# Side-chain swaps in an antibody Fv against a bacterial plasmid stabilization protein

Target, plasmid stabilization protein: MTYCFHPAAEAEYLECIAWYESKRPGLGFTYLAEFERVMAVVCESPRRYSVEKGPDVRRIGMKRFPYNVLYRETAGAVQVLAVSHHRRRPQYWLGRL

Starting Fv: VH: QVQLQESGPGLVKPSETLSLTCTVSGFSVSLFYLHWVRQAPGKGLEWLGVIYGSEFTTYNTPFTSRLTISVDTSKNQFSLKLSSVTAADTAVYYCARTDNFYLLHWGQGTLVTVSS VL: EIVLTQSPDFQSVTPKEKVTITCRASQSNVILYHWYQQKPDQSPKLLIKHAPTLQSGIPSRFSGSGSGTDFTLTINSLEAEDAATYYCQQYSNNRLTFGQGTKLEIK

Predicted complex (target, then binder):
């Protein structure tokens, strides 16, 4: 199974990569690598992780970074709805549904 | 198996509208970022724009006034319209899909010639 | 607007030589680089994604590296079939940018 981004989630993700890279050379690539590992696990077993908003929005944490990935499964693909810092308001991404 | 194929007229007159369709299989047009890229004879690749779903579009700056990209979900197709064409718009036109910020799946390309 | 500048524009090369192609971004906030090979009358083919990751099925003589604004594609032992045009590409703000291309021909 493959994944795609909601446009707002893509913007968040790319901003995070750029921000981490600005703090230390190579850190943005470390963040990207961790996100890719998380998405590989999600795409293998999309229904394994905690429901954030029933019935179809789920959450998985990035172990090395203070971010959660919010996603749903639709039409045979995983859609990333948010790449959310732990300190963001809960469910600020609801308008992306 | 993921496939994309361009179709449309190979010849367009100056000042008219160039119109192409990309027919896809193996995935839904509504779930992926879908791009048009062109290449003038002997020249490099030029990105034209992208569509996600039916309404999210981004066009390369030189084309914002002339370019429309749209999706037909019922036919699993997406389309390009480029208005007011000149000889400078003669190119091979490719449709492609983003998988993760890169273009892995490309159509075979179709040559469009703008000539009187 | 982000501009990718490749070097060289053209190179005539001998089989088994090492070839290096560079790509420089006009802005330092670009970190996602990809490389494509294009042969005459064919669609571009992905070689390297998220430099330095080699795409599945691509020979190991191809490698990518780089940091900051400067990225490279290396062909460690050129083969005749590697005669082609090579493009770098970046993705930012829902936009793609390609370098102008580097054409390799066999001597």
């Amino acid at each position: 199974m493959t994944y795609c981004f909601h446009p707002a989630a893509e913007a968040e993700y790319l901003e995070c990569i750029a921000w981490y890279e600005s703090k230390r050379p190579g850190l943005g690539f470390t963040y990207l690598a961790e996100f890719e590992r998380v998405m590989a696990v999600v795409c293998e077993s999309p229904r394994r992780y905690s429901v954030e908003k029933g019935p179809d929005v789920r959450r998985i944490g990035m172990k090395r970074f203070p971010y959660n990935v919010l996603y749903r499964e639709t039409a045979g693909a995983v859609q990333v709805l948010a790449v959310s810092h732990h300190r963001r308001r809960p469910q600020y991404w609801l308008g992306r549904l | 198996q993921v496939q994309l194929q361009e179709s449309g007229p190979g010849l367009v007159k100056p000042s008219e509208t160039l119109s192409l369709t990309c027919t896809v299989s193996g995935f839904s047009v509504s779930l992926f970022y879908l791009h048009w890229v062109r290449q003038a004879p002997g020249k490099g690749l030029e990105w034209l724009g992208v569509i996600y779903g039916s309404e999210f579009t981004t066009y390369n700056t030189p084309f914002t006034s002339r370019l429309t990209i749209s999706v037909d979900t019922s036919k699993n197709q997406f389309s390009l319209k480029l208005s007011s064409v000149t000889a400078a718009d003669t190119a091979v036109y490719y449709c492609a899909r983003t998988d993760n910020f890169y273009l892995l799946h490309w159509g075979q390309g179709t040559l469009v010639t703008v000539s009187s | 607007e982000i501009v990718l500048t490749q070097s060289p524009d053209f190179q005539s090369v001998t089989p088994k030589e090492k070839v290096t192609i560079t790509c420089r971004a006009s802005q330092s906030n670009v970190i996602l680089y990809h490389w494509y090979q294009q042969k005459p009358d064919q669609s571009p083919k992905l070689l390297i994604k998220h430099a330095p990751t080699l795409q599945s099925g691509i020979p190991s003589r191809f490698s990518g590296s780089g940091s900051g604004t400067d990225f490279t594609l290396t062909i460690n032992s050129l083969e005749a079939e590697d005669a082609a045009t090579y493009y770098c590409q970046q993705y930012s703000n829902n936009r793609l940018t390609f370098g102008q291309g580097t054409k390799l021909e066999i001597k």

All structures and changes in binding described here come from a computer model evaluating predicted interfaces, not from measurement.

## Around target E10, A75 and P7

Trial 1 makes the swap L:Y91→M, and predicted affinity decreases relative to the starting Fv, the first reference. (H: and L: mark the heavy and light chains, each numbered sequentially; unprefixed residues are the target's.) The tyrosine hydrogen-bonds to E10 and rests against E10 and L14. Methionine has neither ring nor hydroxyl, a plausible cost, though the variant cannot be placed reliably.

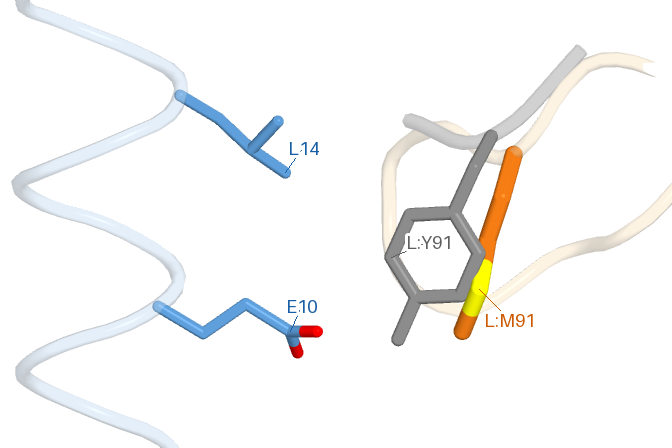
L:Y91→M near E10 and L14, with the old side chain gray, the new one orange and target residues blue. Only one of the repeated predictions is pictured each time, with dashes for its possible hydrogen bonds; the text follows the consensus of the predictions, so the two can differ.

Trial 2, H:L31→K, scores below the reference. Leucine lies against T74 and A75, a small patch that may suit a hydrocarbon better than a charge. Where the lysine goes is uncertain.

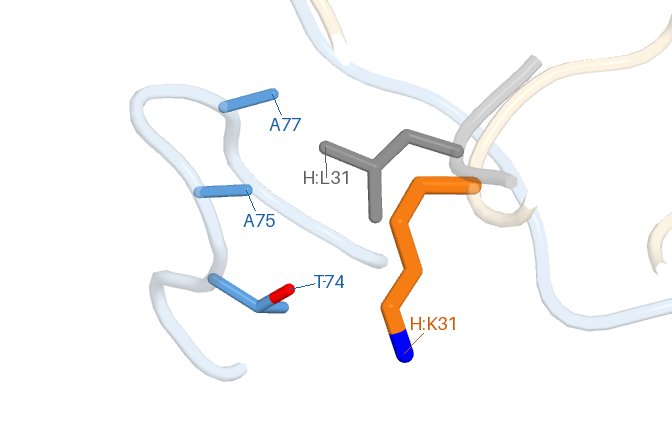
H:L31→K beside T74, A75 and A77.

In trial 3, H:Y52→S is predicted to be harmful. This CDR-H2 tyrosine covers P7 and hydrogen-bonds to Q79. Serine is probably too short for either role, although no dependable structure emerges.

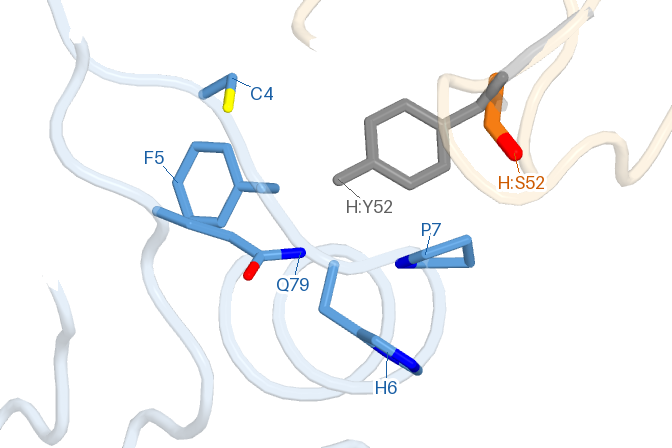
H:Y52→S, overlaid on the earlier design's pose, with C4, F5, H6, P7 and Q79.

Trial 4 combines H:F56→W/L:Y91→F and comes out behind in the prediction. One swap enlarges a ring touching P7, and the other removes the hydroxyl that bonds to E10. The new contacts are unclear, and the loss cannot be divided between the swaps.

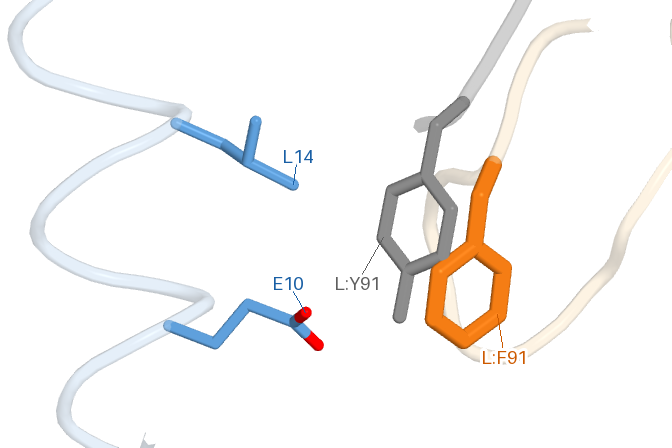
L:Y91→F with E10 and L14.

With L:N94→R in trial 5, predicted affinity increases. The CDR-L3 asparagine only grazes E10, whereas arginine forms a salt bridge with it and hydrogen-bonds to the P7 backbone. Greater reach and a positive charge seem to suit this acidic spot on the helix. The variant becomes the reference.

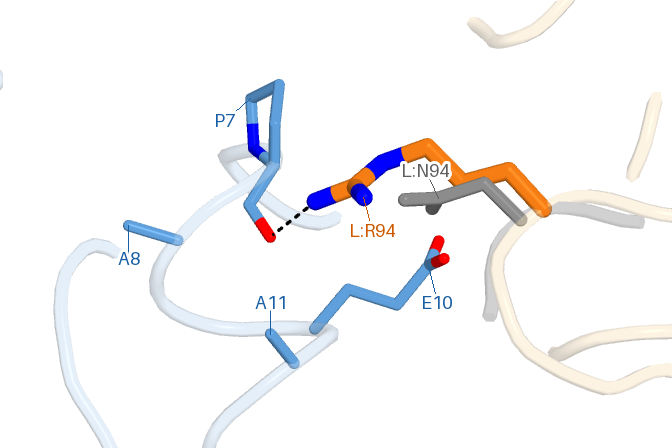
L:N94→R near P7, A8, E10 and A11.

Trial 6, L:Y91→H, scores below the new reference. Histidine loses the hydrogen bond to E10 and only brushes E10 and L14. Its ring is polar, but apparently cannot span the distance that tyrosine does.

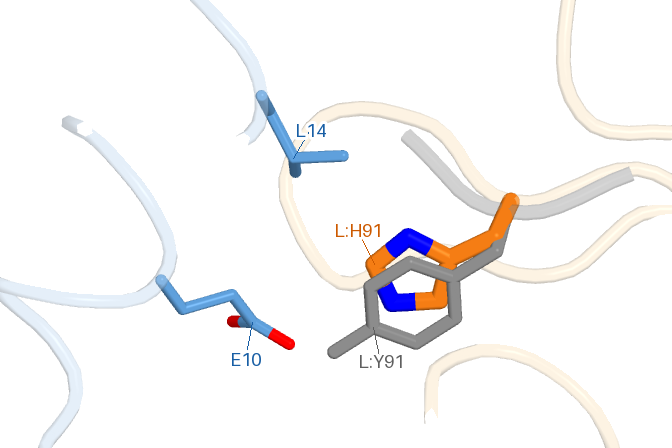
L:Y91→H beside E10 and L14.

## The target's N-terminal strand and adjoining helices

Trial 7 pairs H:F32→S/L:I31→Y, and predicted affinity decreases sharply. In the reference, H:F32 contacts T2, C4 and A77, while L:I31 sits among I17, E21, G28 and F29. Serine may leave a gap and tyrosine may crowd its site, but the modelled complex is too uncertain to tell.

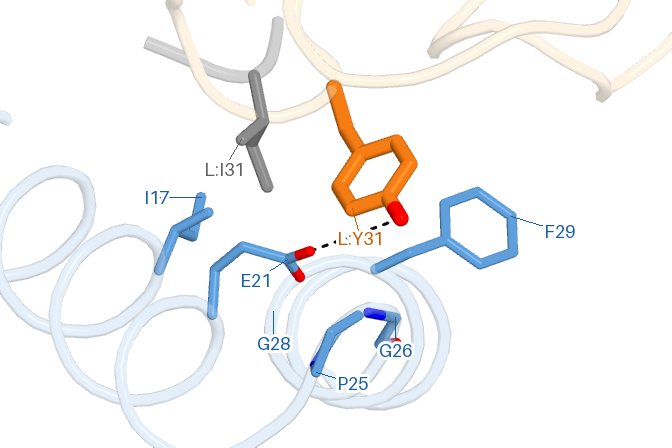
L:I31→Y with I17, E21, G28 and F29.

Trial 8, H:N100→Y/L:R94→K, comes out far behind in the prediction. The asparagine hydrogen-bonds to Y3, and the arginine engages E10 and the P7 backbone. Tyrosine is much bulkier than asparagine, while lysine keeps the charge but lacks arginine's branched set of hydrogen-bond donors. Either could matter, and no trustworthy placement is available.

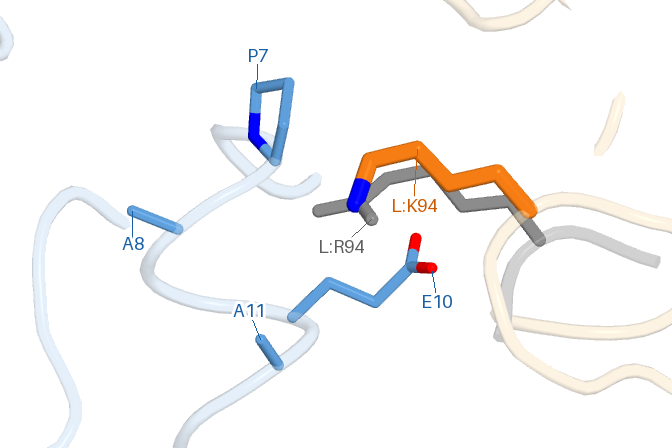
L:R94→K near P7, A8, E10 and A11.

In trial 9, L:Y91→F alone is predicted to be very harmful. The variant's geometry is unresolved, but the only group removed is the hydroxyl that bonds to E10. Together with the methionine and histidine results, this suggests that the site needs a donor at tyrosine's full reach.

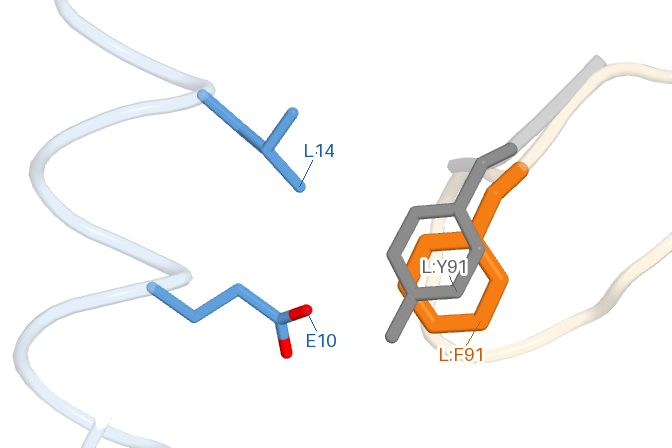
L:Y91→F next to E10 and L14.

Trial 10 makes H:L31→I/H:F32→R, and predicted affinity increases greatly. Isoleucine keeps the contacts with T74 and A75 and adds C4. Arginine gives up phenylalanine's packing against T2 and A77, stays against C4, and hydrogen-bonds to T2 and the Y3 backbone. Next door, H:Y33 gains a hydrogen bond to the F5 backbone.

CDR-H1 thus appears to satisfy polar groups along the target's strand, which a phenyl ring cannot do. Neither swap is tested alone, so they share the credit, and both enter the reference.

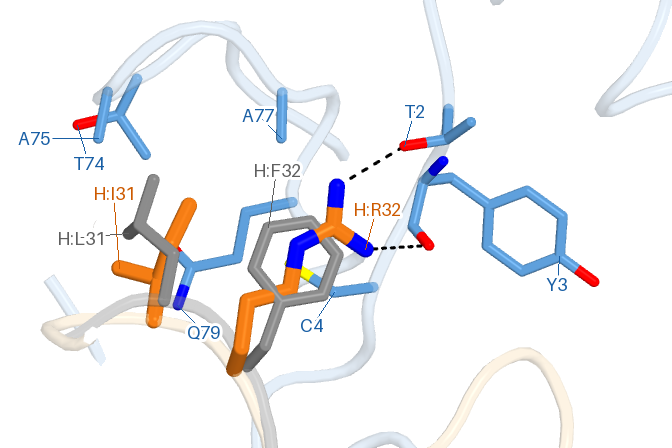
H:L31→I/H:F32→R with T2, Y3, C4, T74, A75 and A77.

## CDR-H2 and its surroundings

Trial 11, H:T57→K, leaves predicted affinity essentially unchanged. Neither residue makes lasting contact with the target, which probably explains why the added charge is tolerated. The reference keeps threonine.

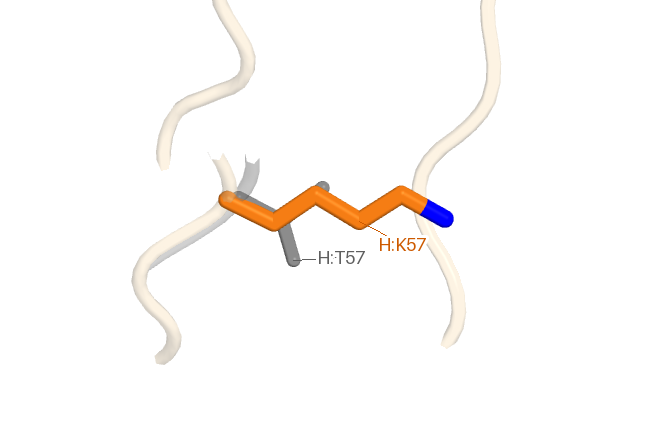
H:T57→K, with no target residue near enough to draw.

Trial 12, H:I31→L/H:Y52→D, scores far below the reference. Leucine touches A75 and A77 but loses C4 and T74. Aspartate scarcely reaches P7 and makes no bond to Q79. Elsewhere, H:R32 loses its Y3 backbone bond and its C4 contact, and H:Y33 comes off P7. The pair seems to loosen the neighbouring CDR-H1 contacts as well as its own.

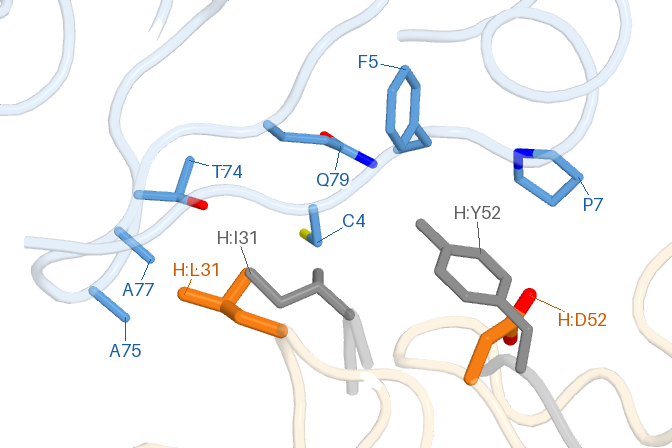
H:I31→L/H:Y52→D with C4, P7, T74, A75, A77 and Q79.

## CDR-H3 and the loops around it

After H:N100→F in trial 13, predicted affinity decreases steeply. Phenylalanine still lies against Y3 but cannot make asparagine's hydrogen bond. Packing alone seems insufficient, and a preference for a small polar residue would also fit the tyrosine variant in trial 8.

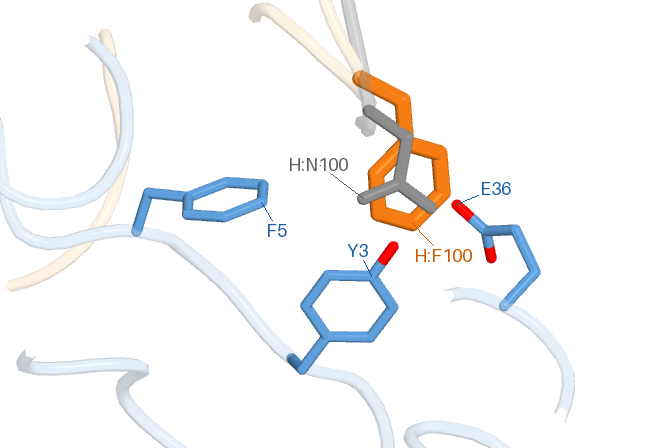
H:N100→F beside Y3, F5 and E36.

Trial 14, H:F101→H/L:I31→R, comes out behind in the prediction. Histidine keeps contact with E10 and Y13 and adds a hydrogen bond to E10, but loses F5 and L14. Where L:I31 nestles against I17, A18, E21 and F29, arginine merely skims L14 and F29. L:R94 regains its bonds to P7 and E10, which are absent from the current reference, yet the lost packing apparently outweighs these polar gains.

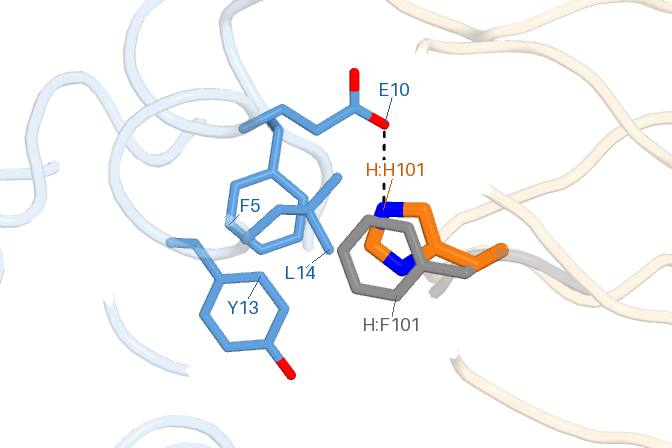
H:F101→H with F5, E10, Y13 and L14.

Trial 15 introduces H:I31→L/L:R94→N, which is predicted to be strongly harmful. Leucine holds T74 and A75 but loses C4. At L:94, both the reference's arginine and the asparagine only graze E10. The C4 contact may matter, but these small differences do not explain so large a drop.

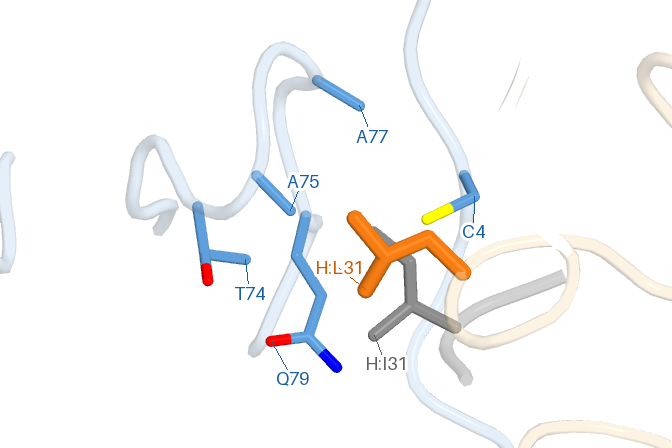
H:I31→L near C4, T74, A75, A77 and Q79.

Trial 16, H:S28→R/H:F101→M, scores about level with the reference and is not carried forward. Arginine settles against A75, which serine hardly reaches. Methionine retains Y13 and L14 but not F5 or E10, and L:I31 loses I17. Gains and losses may cancel, or these contacts may simply contribute little.

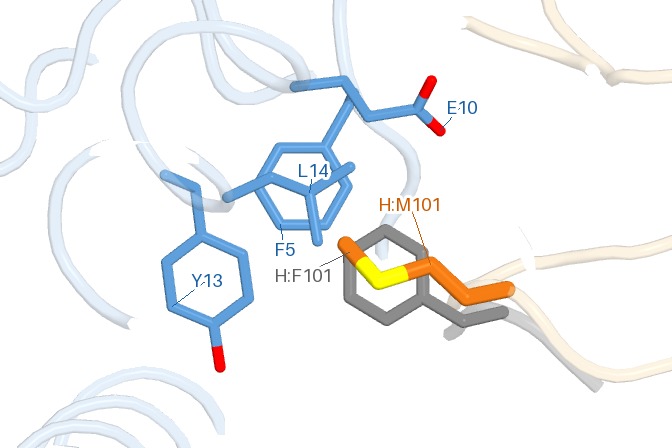
H:F101→M beside F5, E10, Y13 and L14.

In trial 17, H:Y33→G/H:Y52→V brings a large decrease in predicted affinity. Both tyrosines lean on P7, with H:Y33 bonding to the F5 backbone and H:Y52 to Q79. Neither replacement keeps hold of the target, and H:I31 also slips off C4 and T74. Aromatic rings pack well against proline, so this pair plausibly anchors the heavy chain.

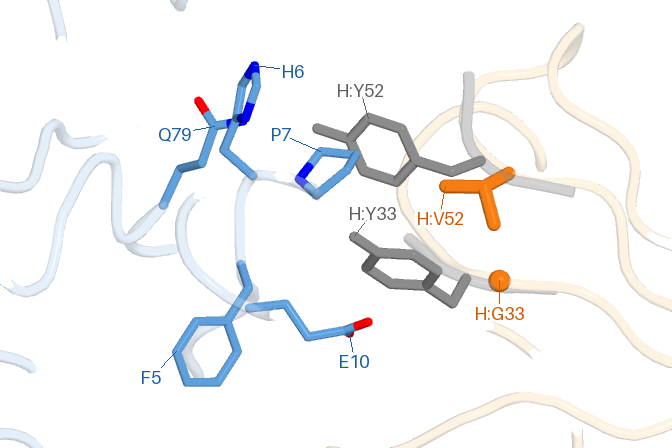
H:Y33→G/H:Y52→V with F5, H6, P7, E10 and Q79.

Trial 18, H:T57→K/H:F101→S, comes out ahead in the prediction and becomes the reference. Neither new side chain steadily touches the target, so phenylalanine's contacts with F5, E10, Y13 and L14 disappear. However, H:Y33 and H:N100 now press against F5, and H:N100 gains a hydrogen bond to Y13.

Because H:T57→K alone is neutral in trial 11, serine is the likelier cause, perhaps by giving its neighbours room. The larger histidine and methionine, each tried with another swap, do not produce these gains.

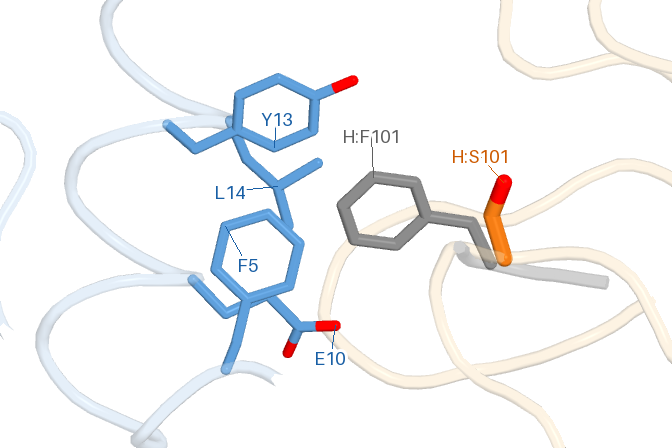
H:F101→S with F5, E10, Y13 and L14.

## The whole interface

The trial 18 design is the best overall, with predicted affinity far above the start and a confidently modelled interface. It carries H:L31→I/H:F32→R/H:T57→K/H:F101→S/L:N94→R.

Final Fv: VH: QVQLQESGPGLVKPSETLSLTCTVSGFSVSIRYLHWVRQAPGKGLEWLGVIYGSEFKTYNTPFTSRLTISVDTSKNQFSLKLSSVTAADTAVYYCARTDNSYLLHWGQGTLVTVSS VL: EIVLTQSPDFQSVTPKEKVTITCRASQSNVILYHWYQQKPDQSPKLLIKHAPTLQSGIPSRFSGSGSGTDFTLTINSLEAEDAATYYCQQYSNRRLTFGQGTKLEIK

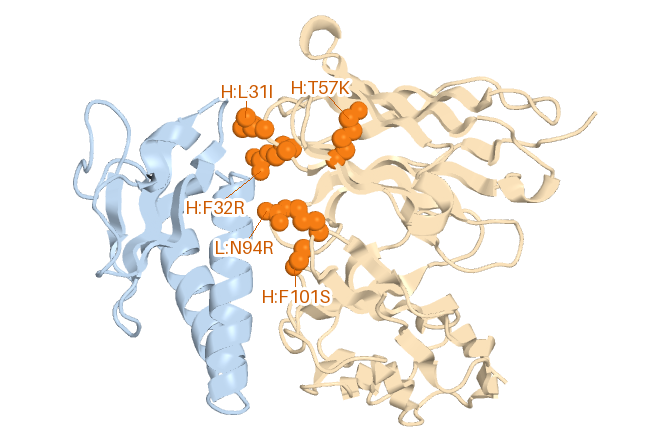
The final complex, with the target pale blue, the binder pale orange and side chains that differ from the start as orange spheres.

Along the target's strands, the predictions favor isoleucine at H:31 against C4, T74 and A75, paired with arginine at H:32 bonding to T2 and the Y3 backbone. Around P7 they favor aromatic rings: tyrosines at H:33 and H:52, which also make hydrogen bonds, alongside H:F56. At E10 they favor tyrosine at L:91 and arginine at L:94, although the salt bridge varies between models.

In CDR-H3, they favor a compact, polar asparagine at H:100, bonding to Y3, Y13 and E36, with a small serine beside it at H:101. L:I31, L:L32 and L:H50 supply further packing against the helices, while H:57 accepts either threonine or lysine.

The predictions argue against removing the L:Y91 hydroxyl, shrinking the rings around P7, and placing an aromatic at H:100 or lysine at H:31. Bulky or charged replacements for L:I31 also look unfavorable, though that evidence comes only from paired swaps.